# Fitting a minibinder to a putative pre-16S rRNA nuclease

The surface covered by this binder lay mostly on two helical stretches of a putative pre-16S rRNA nuclease from Betaproteobacteria. It combined small and hydrophobic residues with glutamines and a few charged side chains.

Target sequence: MNTLDQTDVPPHLQTFLAFDFGLKRTGVAVGNRLLRSAQAQATIKAEGAARLVAVQARIDAWRPDALVVGVPFHPDGVPHENTARARKFARQLHGCFGLPVFEVDERYSTTEALASGAKDADAEAACIILEQFLRGIS

Starting minibinder, 83 residues: SMIAEAERLIKIAEELRAREHIEEYTGMSKEEFSDLIKVIKFLKAAAKRAIARGDKEKMEDARDSIKDAVKLVDSLEEKANAQ

Co-folded model of the target and the binder:
Amino acid sequence: MNTLDQTDVPPHLQTFLAFDFGLKRTGVAVGNRLLRSAQAQATIKAEGAARLVAVQARIDAWRPDALVVGVPFHPDGVPHENTARARKFARQLHGCFGLPVFEVDERYSTTEALASGAKDADAEAACIILEQFLRGIS
Amino acid sequence: SMIAEAERLIKIAEELRAREHIEEYTGMSKEEFSDLIKVIKFLKAAAKRAIARGDKEKMEDARDSIKDAVKLVDSLEEKANAQ
């Protein structure tokens, strides 16, 4: 497997871009390991190759050391309809850009963002994913 | 082959990027075309690595991504030519 669990994050990886995968919209956040904080970025409203073009632009802007992808599951851990698609997106990112990609098991992230009243729920979900990731590493 | 397909797409995207008024016709800026060309070059490199390693899963991933790029480039070419 060319994607990694968050328990195996080398210390030199400091800047991360995180994605909340959706079919037509992908939430984006950027964050730093030392600050353990995430910042919402404009949601990518594209799919297929156009989404990869938008990701390339974000990689150029932020020069992350690694990428993070939220993978949705039902609360009981049964695969969500988008579980396989999110994992394929993570493989695609690794294959295309050659950066380490970490998967985060996201549960209730979109609900939490909506409960907070966030206008861009996808971007806020990406922040939650990234902050969860950052809290889980040393 | 998917390598030949990626090479074909790069040439088309480069030609489209060079056209006058391409953003007006396609909705994609010259900078975005440059990013598209970068992505297709990365996909080509990923396909070459997967083939060299005999990694069937990576080969299928690369093939799927290149097929997505074909759809995008064909759509852009159709828009550019409709004017």

One stretch of the target followed the loop residue G48 and presented A49, A50, L52, V53, Q56, A57 and D60. The other presented K88, R91, Q92, H94, G95, C96 and F97. The binder met them with its third and fourth helices.

All structures and outcomes here are a model's predictions, plausible but not verified by measurement. Each candidate was made from the best design so far, the current lead, and compared with it. Substitutions always refer to the binder.

## 1. D68->T and L72->D

In a word, the prediction for D68->T with L72->D was worse. In helix 4, D68 had rested against target G48 and A49, and L72 against target A49 and A50. The candidate could not be placed confidently. Aspartate is a poor partner for alanine methyl groups, which may explain the loss, although neither substitution was tested alone.

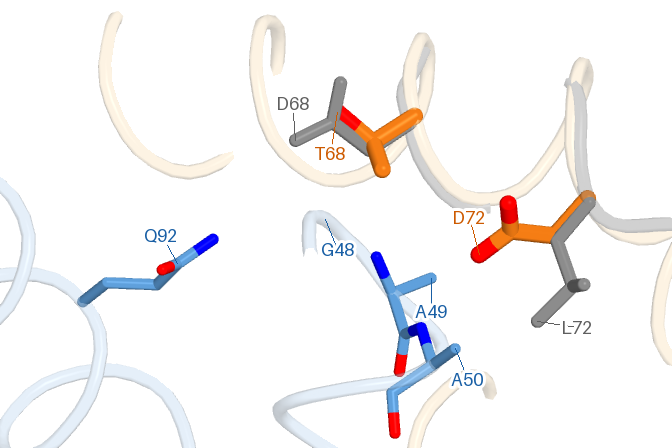
D68->T and L72->D overlaid on the earlier pose, with old side chains in gray, new ones in orange, and target G48, A49, A50 and Q92 in blue. In every panel, a dashed line is a polar contact in that particular model; only those that persist from model to model count as bonds in the text.

## 2. D68->N and L72->H

The predicted affinity with D68->N and L72->H trailed that of the current lead, and no reliable binding arrangement emerged. Asparagine kept roughly the shape of aspartate without its charge, while histidine brought a polar ring to the position facing target A49 and A50. Losing leucine's hydrophobic contact was again a plausible cause.

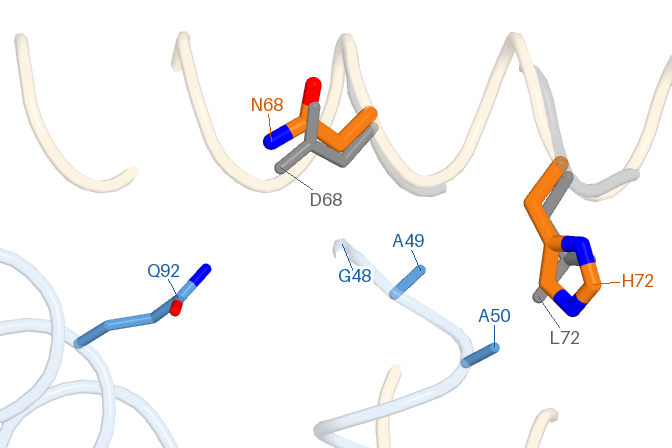
D68->N and L72->H overlaid on the earlier pose beside target G48, A49, A50 and Q92.

## 3. S65->M

The sequence containing S65->M was predicted to bind more loosely. S65, in helix 4, had formed a hydrogen bond with target Q92. Methionine lacks the hydroxyl and needs more room, so it may have both removed the bond and crowded the site, though its own contacts remained uncertain.

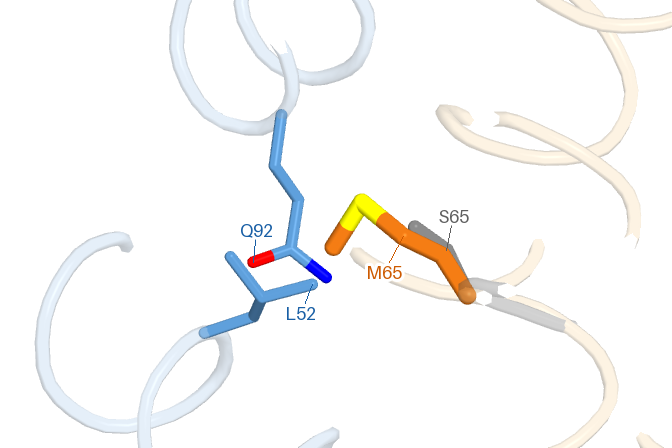
S65->M superimposed on the earlier pose near target L52 and Q92.

## 4. Y25->M and E57->Q

Summed up in a word, the modelled result of Y25->M with E57->Q was better. Position 25, in helix 2, had no steady contact with the target before or after. In helix 4, E57 had formed a salt bridge with target R91, whereas Q57 only grazed it.

The contacts did not explain the gain, though an exposed salt bridge can be worth little, since both charges give up water to form it. Both substitutions were carried forward.

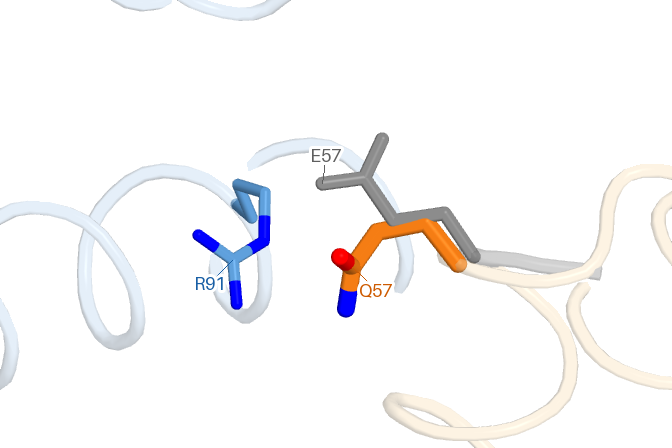
E57->Q beside target R91.

## 5. E32->K and L36->V

The computed affinity with E32->K and L36->V fell far below that of the current lead. In helix 3, E32 had brushed target V53 and L36 had packed against it. The candidate had no dependable pose. Valine has a shorter reach than leucine and favors helices less, but the accompanying charge reversal could also have contributed.

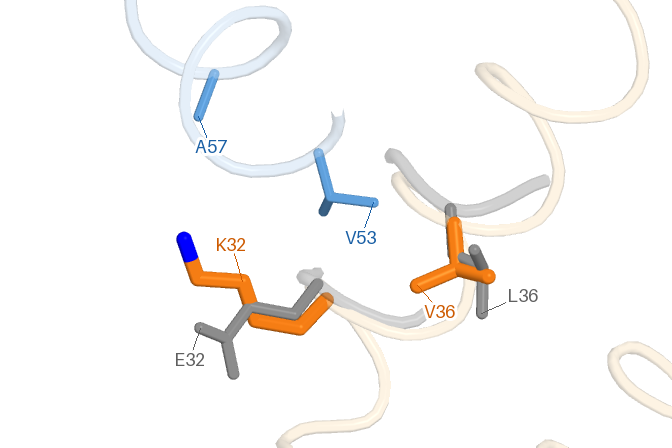
E32->K and L36->V with target V53 and A57.

## 6. S65->M

Now alongside M25 and Q57, S65->M was predicted to make binding far looser. Once more the serine that bonded to target Q92 was gone, and the binder could not be positioned reliably. Losses in two backgrounds strengthened the inference that a small polar side chain suited this spot.

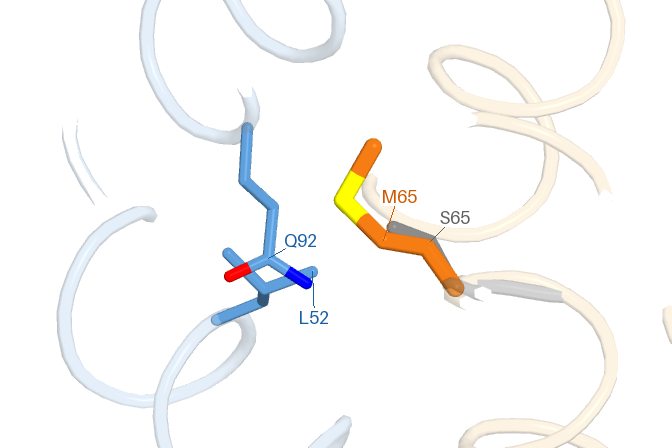
S65->M laid over the earlier pose, with target L52 and Q92.

## 7. M25->F and K38->R

In brief, the prediction for M25->F with K38->R was far worse. M25 had made no lasting target contact, while K38, in helix 3, had lain against target Q56 and paired with target D60. The new contacts were unresolved. Arginine's broader tip may have fitted poorly despite keeping the charge, or phenylalanine may have disturbed the binder's own packing.

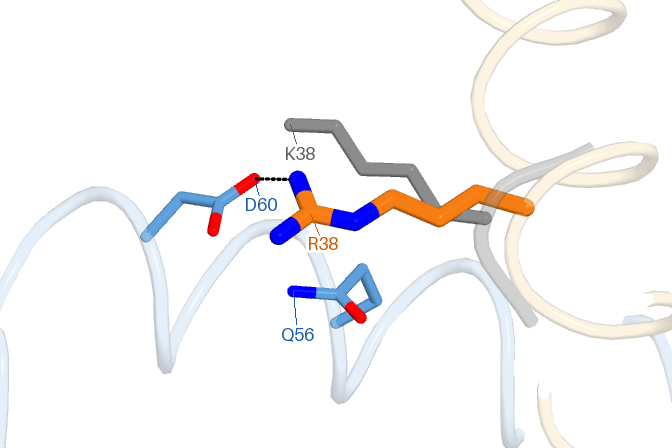
K38->R beside target Q56 and D60.

## 8. A46->E and L72->R

The affinity expected from A46->E with L72->R lagged far behind that of the current lead. A46, in helix 3, had lightly touched target G95, and L72 had covered target A49 and A50. No trustworthy pose was found. Both substitutions put long, charged side chains opposite small residues with no countercharge, a likely mismatch at either site.

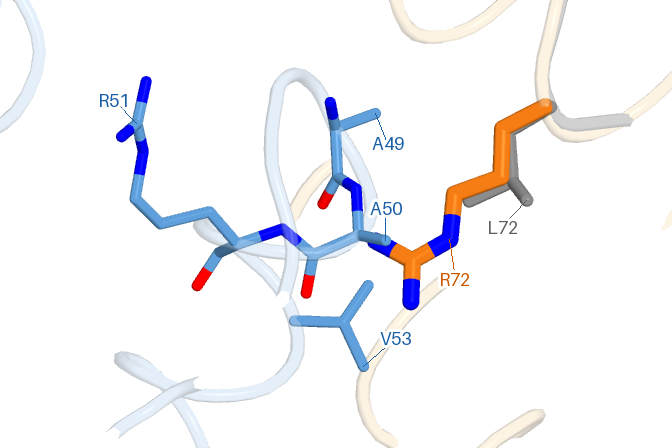
L72->R overlaid on the earlier pose near target A49, A50, R51 and V53.

## 9. Q57->E

The sequence containing Q57->E bound more loosely in the model. Q57 had only skimmed target R91, and restoring the original glutamate left the pose uncertain. Because M25 stayed in place, this reversal isolated position 57: glutamine was preferred in this background, even though charge pairing alone would have suggested glutamate.

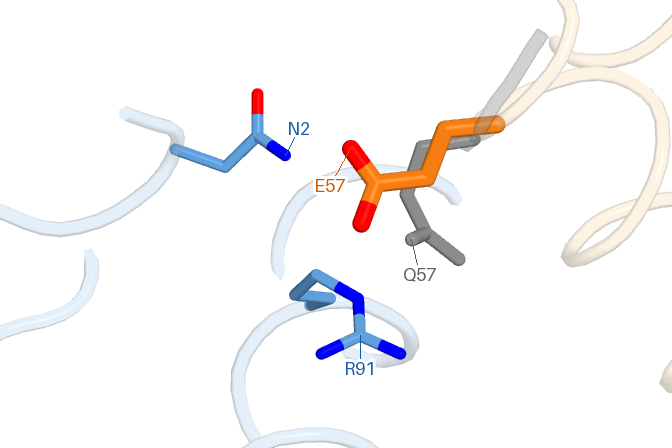
Q57->E with target N2 and R91.

## 10. L36->G and D68->H

The computed verdict on L36->G with D68->H was far worse, and the binder's placement was unclear. Glycine removed the side chain that had met target V53 and may have loosened helix 3. Histidine put a bulkier ring where D68 had approached target G48 and A49. Either change could have been responsible.

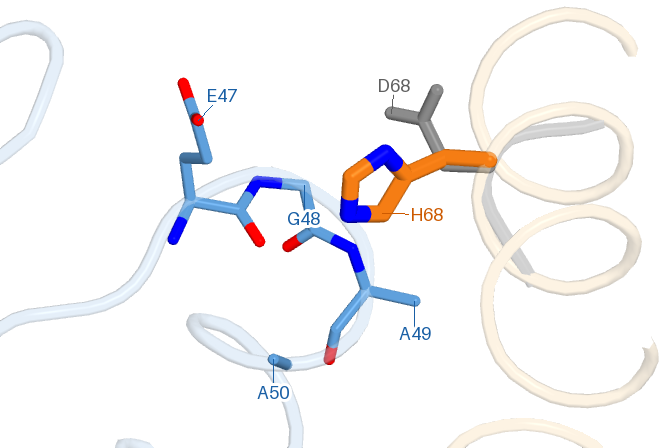
D68->H superimposed on the earlier pose beside target E47, G48, A49 and A50.

## 11. K56->E

The predicted affinity with K56->E roughly equalled that of the current lead. Neither side chain at this helix 4 position kept up contact with the target, which probably explains why a full charge reversal mattered so little. The substitution was not kept.

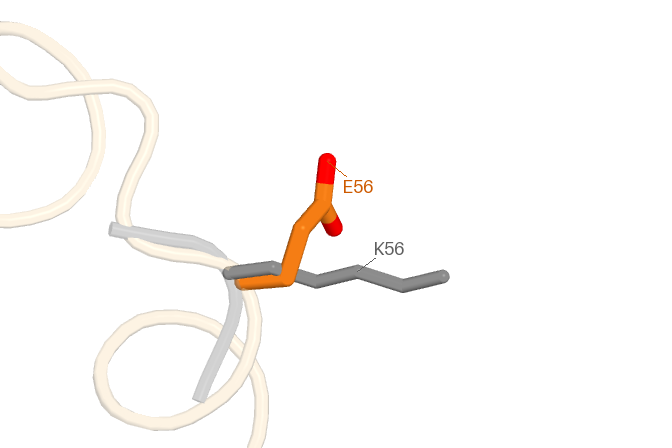
K56->E, with no target residue close enough to be drawn.

## 12. L43->Y and S65->L

The sequence containing L43->Y and S65->L was predicted to bind far more loosely. L43, in helix 3, had sat against target C96, and S65 had bonded to target Q92. Without a reliable pose, crowding by the larger side chains was only an inference. Leucine, like methionine earlier, removed the hydroxyl at position 65, but tyrosine may have shared the blame.

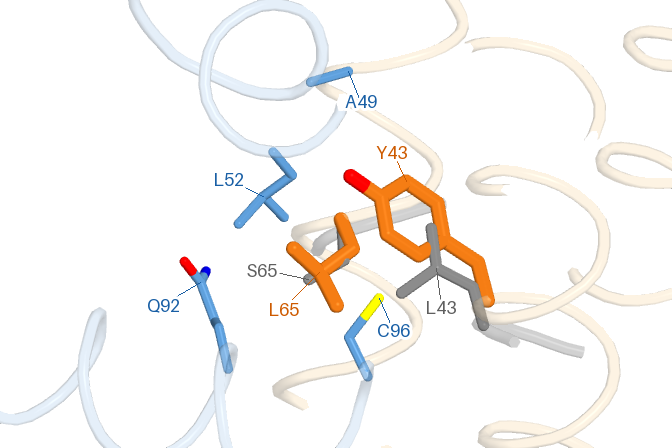
L43->Y and S65->L among target A49, L52, Q92 and C96.

## 13. Q57->R and L72->I

Put briefly, Q57->R with L72->I was far worse in the model, which settled on no clear arrangement. Arginine brought positive charge to the position beside target R91, inviting repulsion. Isoleucine remained hydrophobic, but it branches closer to the backbone than leucine and may have fitted target A49 and A50 less well. The two effects could not be separated.

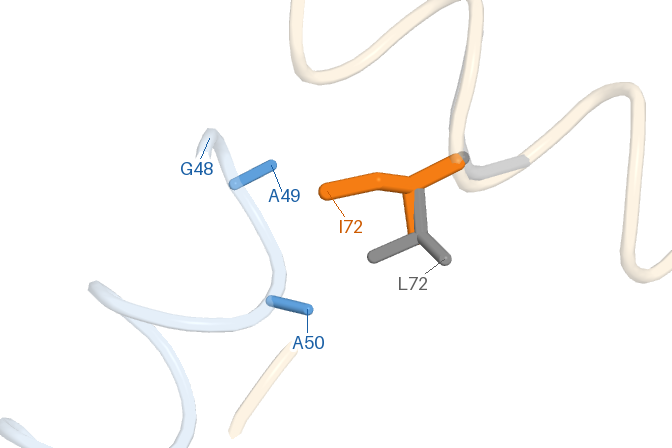
L72->I laid over the earlier pose near target G48, A49 and A50.

## 14. I3->V and E7->D

The modelled affinity with I3->V and E7->D exceeded that of the current lead. Both substitutions shortened a helix 1 side chain while preserving its character, and neither position engaged the target steadily before or after. The contacts offered no explanation, though an indirect effect on the fold was possible. Both were carried forward.

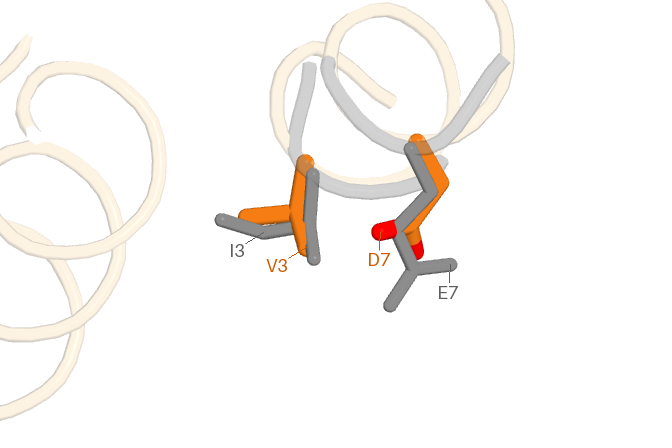
I3->V and E7->D, with no target residue near enough to be drawn.

## 15. F42->G

The sequence containing F42->G was predicted to bind far more tightly. In helix 3, F42 had pressed against target C96 and F97, whereas G42 only grazed target G95 and C96. Elsewhere, binder V39 gained packing against target C96, and binder D35 against target A57. Binder D64 stopped packing against target K88 but kept their salt bridge.

Replacing an interface aromatic with glycine usually costs both hydrophobic contact and helix stability. Here the ring may have acted as a spacer, whose removal let neighboring residues settle onto the target. This candidate became the current lead.

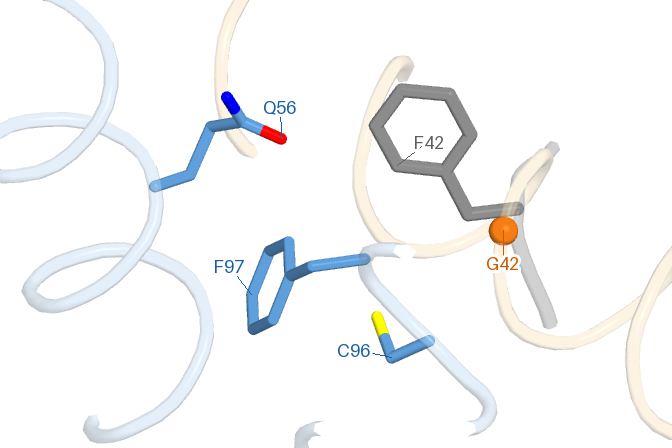
F42->G opposite target Q56, C96 and F97.

## 16. L43->M

In a word, the predicted effect of L43->M was neutral. Leucine had packed against target C96, while methionine made glancing contact with target A49, L52 and C96. The flexible hydrophobic chain apparently traded firm local contact for a lighter, wider touch. The current lead kept L43.

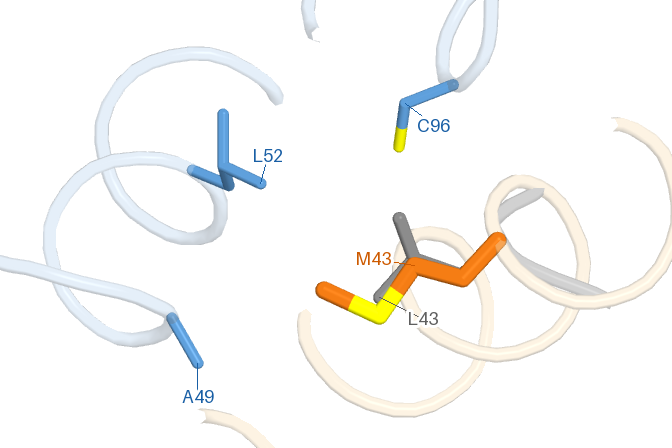
L43->M with target A49, L52 and C96.

## 17. K38->R and V39->Y

The computed affinity with K38->R and V39->Y fell far short of the current lead's. R38 preserved lysine's packing against target Q56 and its salt bridge with target D60. V39 had nestled among target L52, V53, Q56, C96 and F97, and Y39 retained all but Q56. Binder D35 also lost its packing against target Q56, as did binder D68 against target G48.

These losses suggested that tyrosine's bulk shifted the binder. Still, K38->R appeared in two large setbacks and was never tested alone, so it could not be assumed harmless.

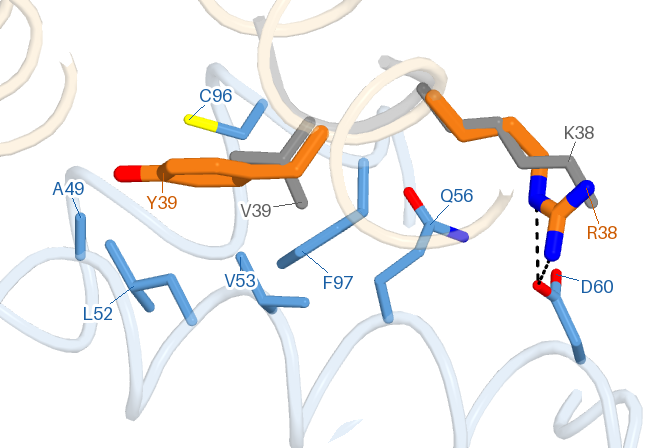
K38->R and V39->Y with target A49, L52, V53, Q56, D60, C96 and F97.

## What this target wants from a binder

The best design was candidate 15, which carried I3->V, E7->D, Y25->M, F42->G and E57->Q and was predicted to bind far better than the start.

Final sequence: SMVAEADRLIKIAEELRAREHIEEMTGMSKEEFSDLIKVIKGLKAAAKRAIARGDKQKMEDARDSIKDAVKLVDSLEEKANAQ

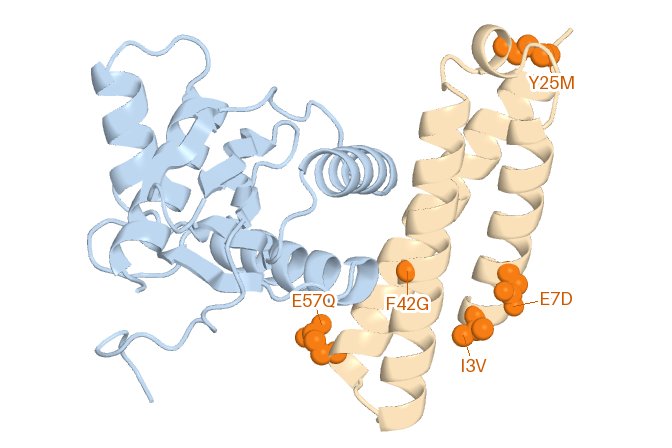
The final complex, with the target in pale blue, the binder in pale orange and the side chains that differ from the start as orange spheres.

The predictions favored aliphatic side chains of modest size over the target's hydrophobic surface. Binder V39 bridged both target stretches, while L36, L43 and L72 met target V53, C96 and the A49/A50 pair, respectively. Small residues faced target G95 and C96: alanine at binder position 46 and, most clearly, glycine in place of phenylalanine at 42.

Around these, the favored design used binder S65 to hydrogen-bond with target Q92, and a neutral Q57 against target R91. Binder K38, D61 and D64 formed salt bridges with target D60, R91 and K88, respectively, and binder R49 bonded to the backbone of target G95. Binder D35 rested on target Q56 and A57, and binder D68 on target G48. Positions 35, 49, 61 and 64 were never varied, so their preferences remained open.

The predictions argued directly against phenylalanine at binder position 42, methionine at 65 and glutamate at 57. More tentatively, because the evidence came from paired substitutions, they discouraged shortening L36, putting tyrosine at 39 or 43, and replacing K38, D68 or L72.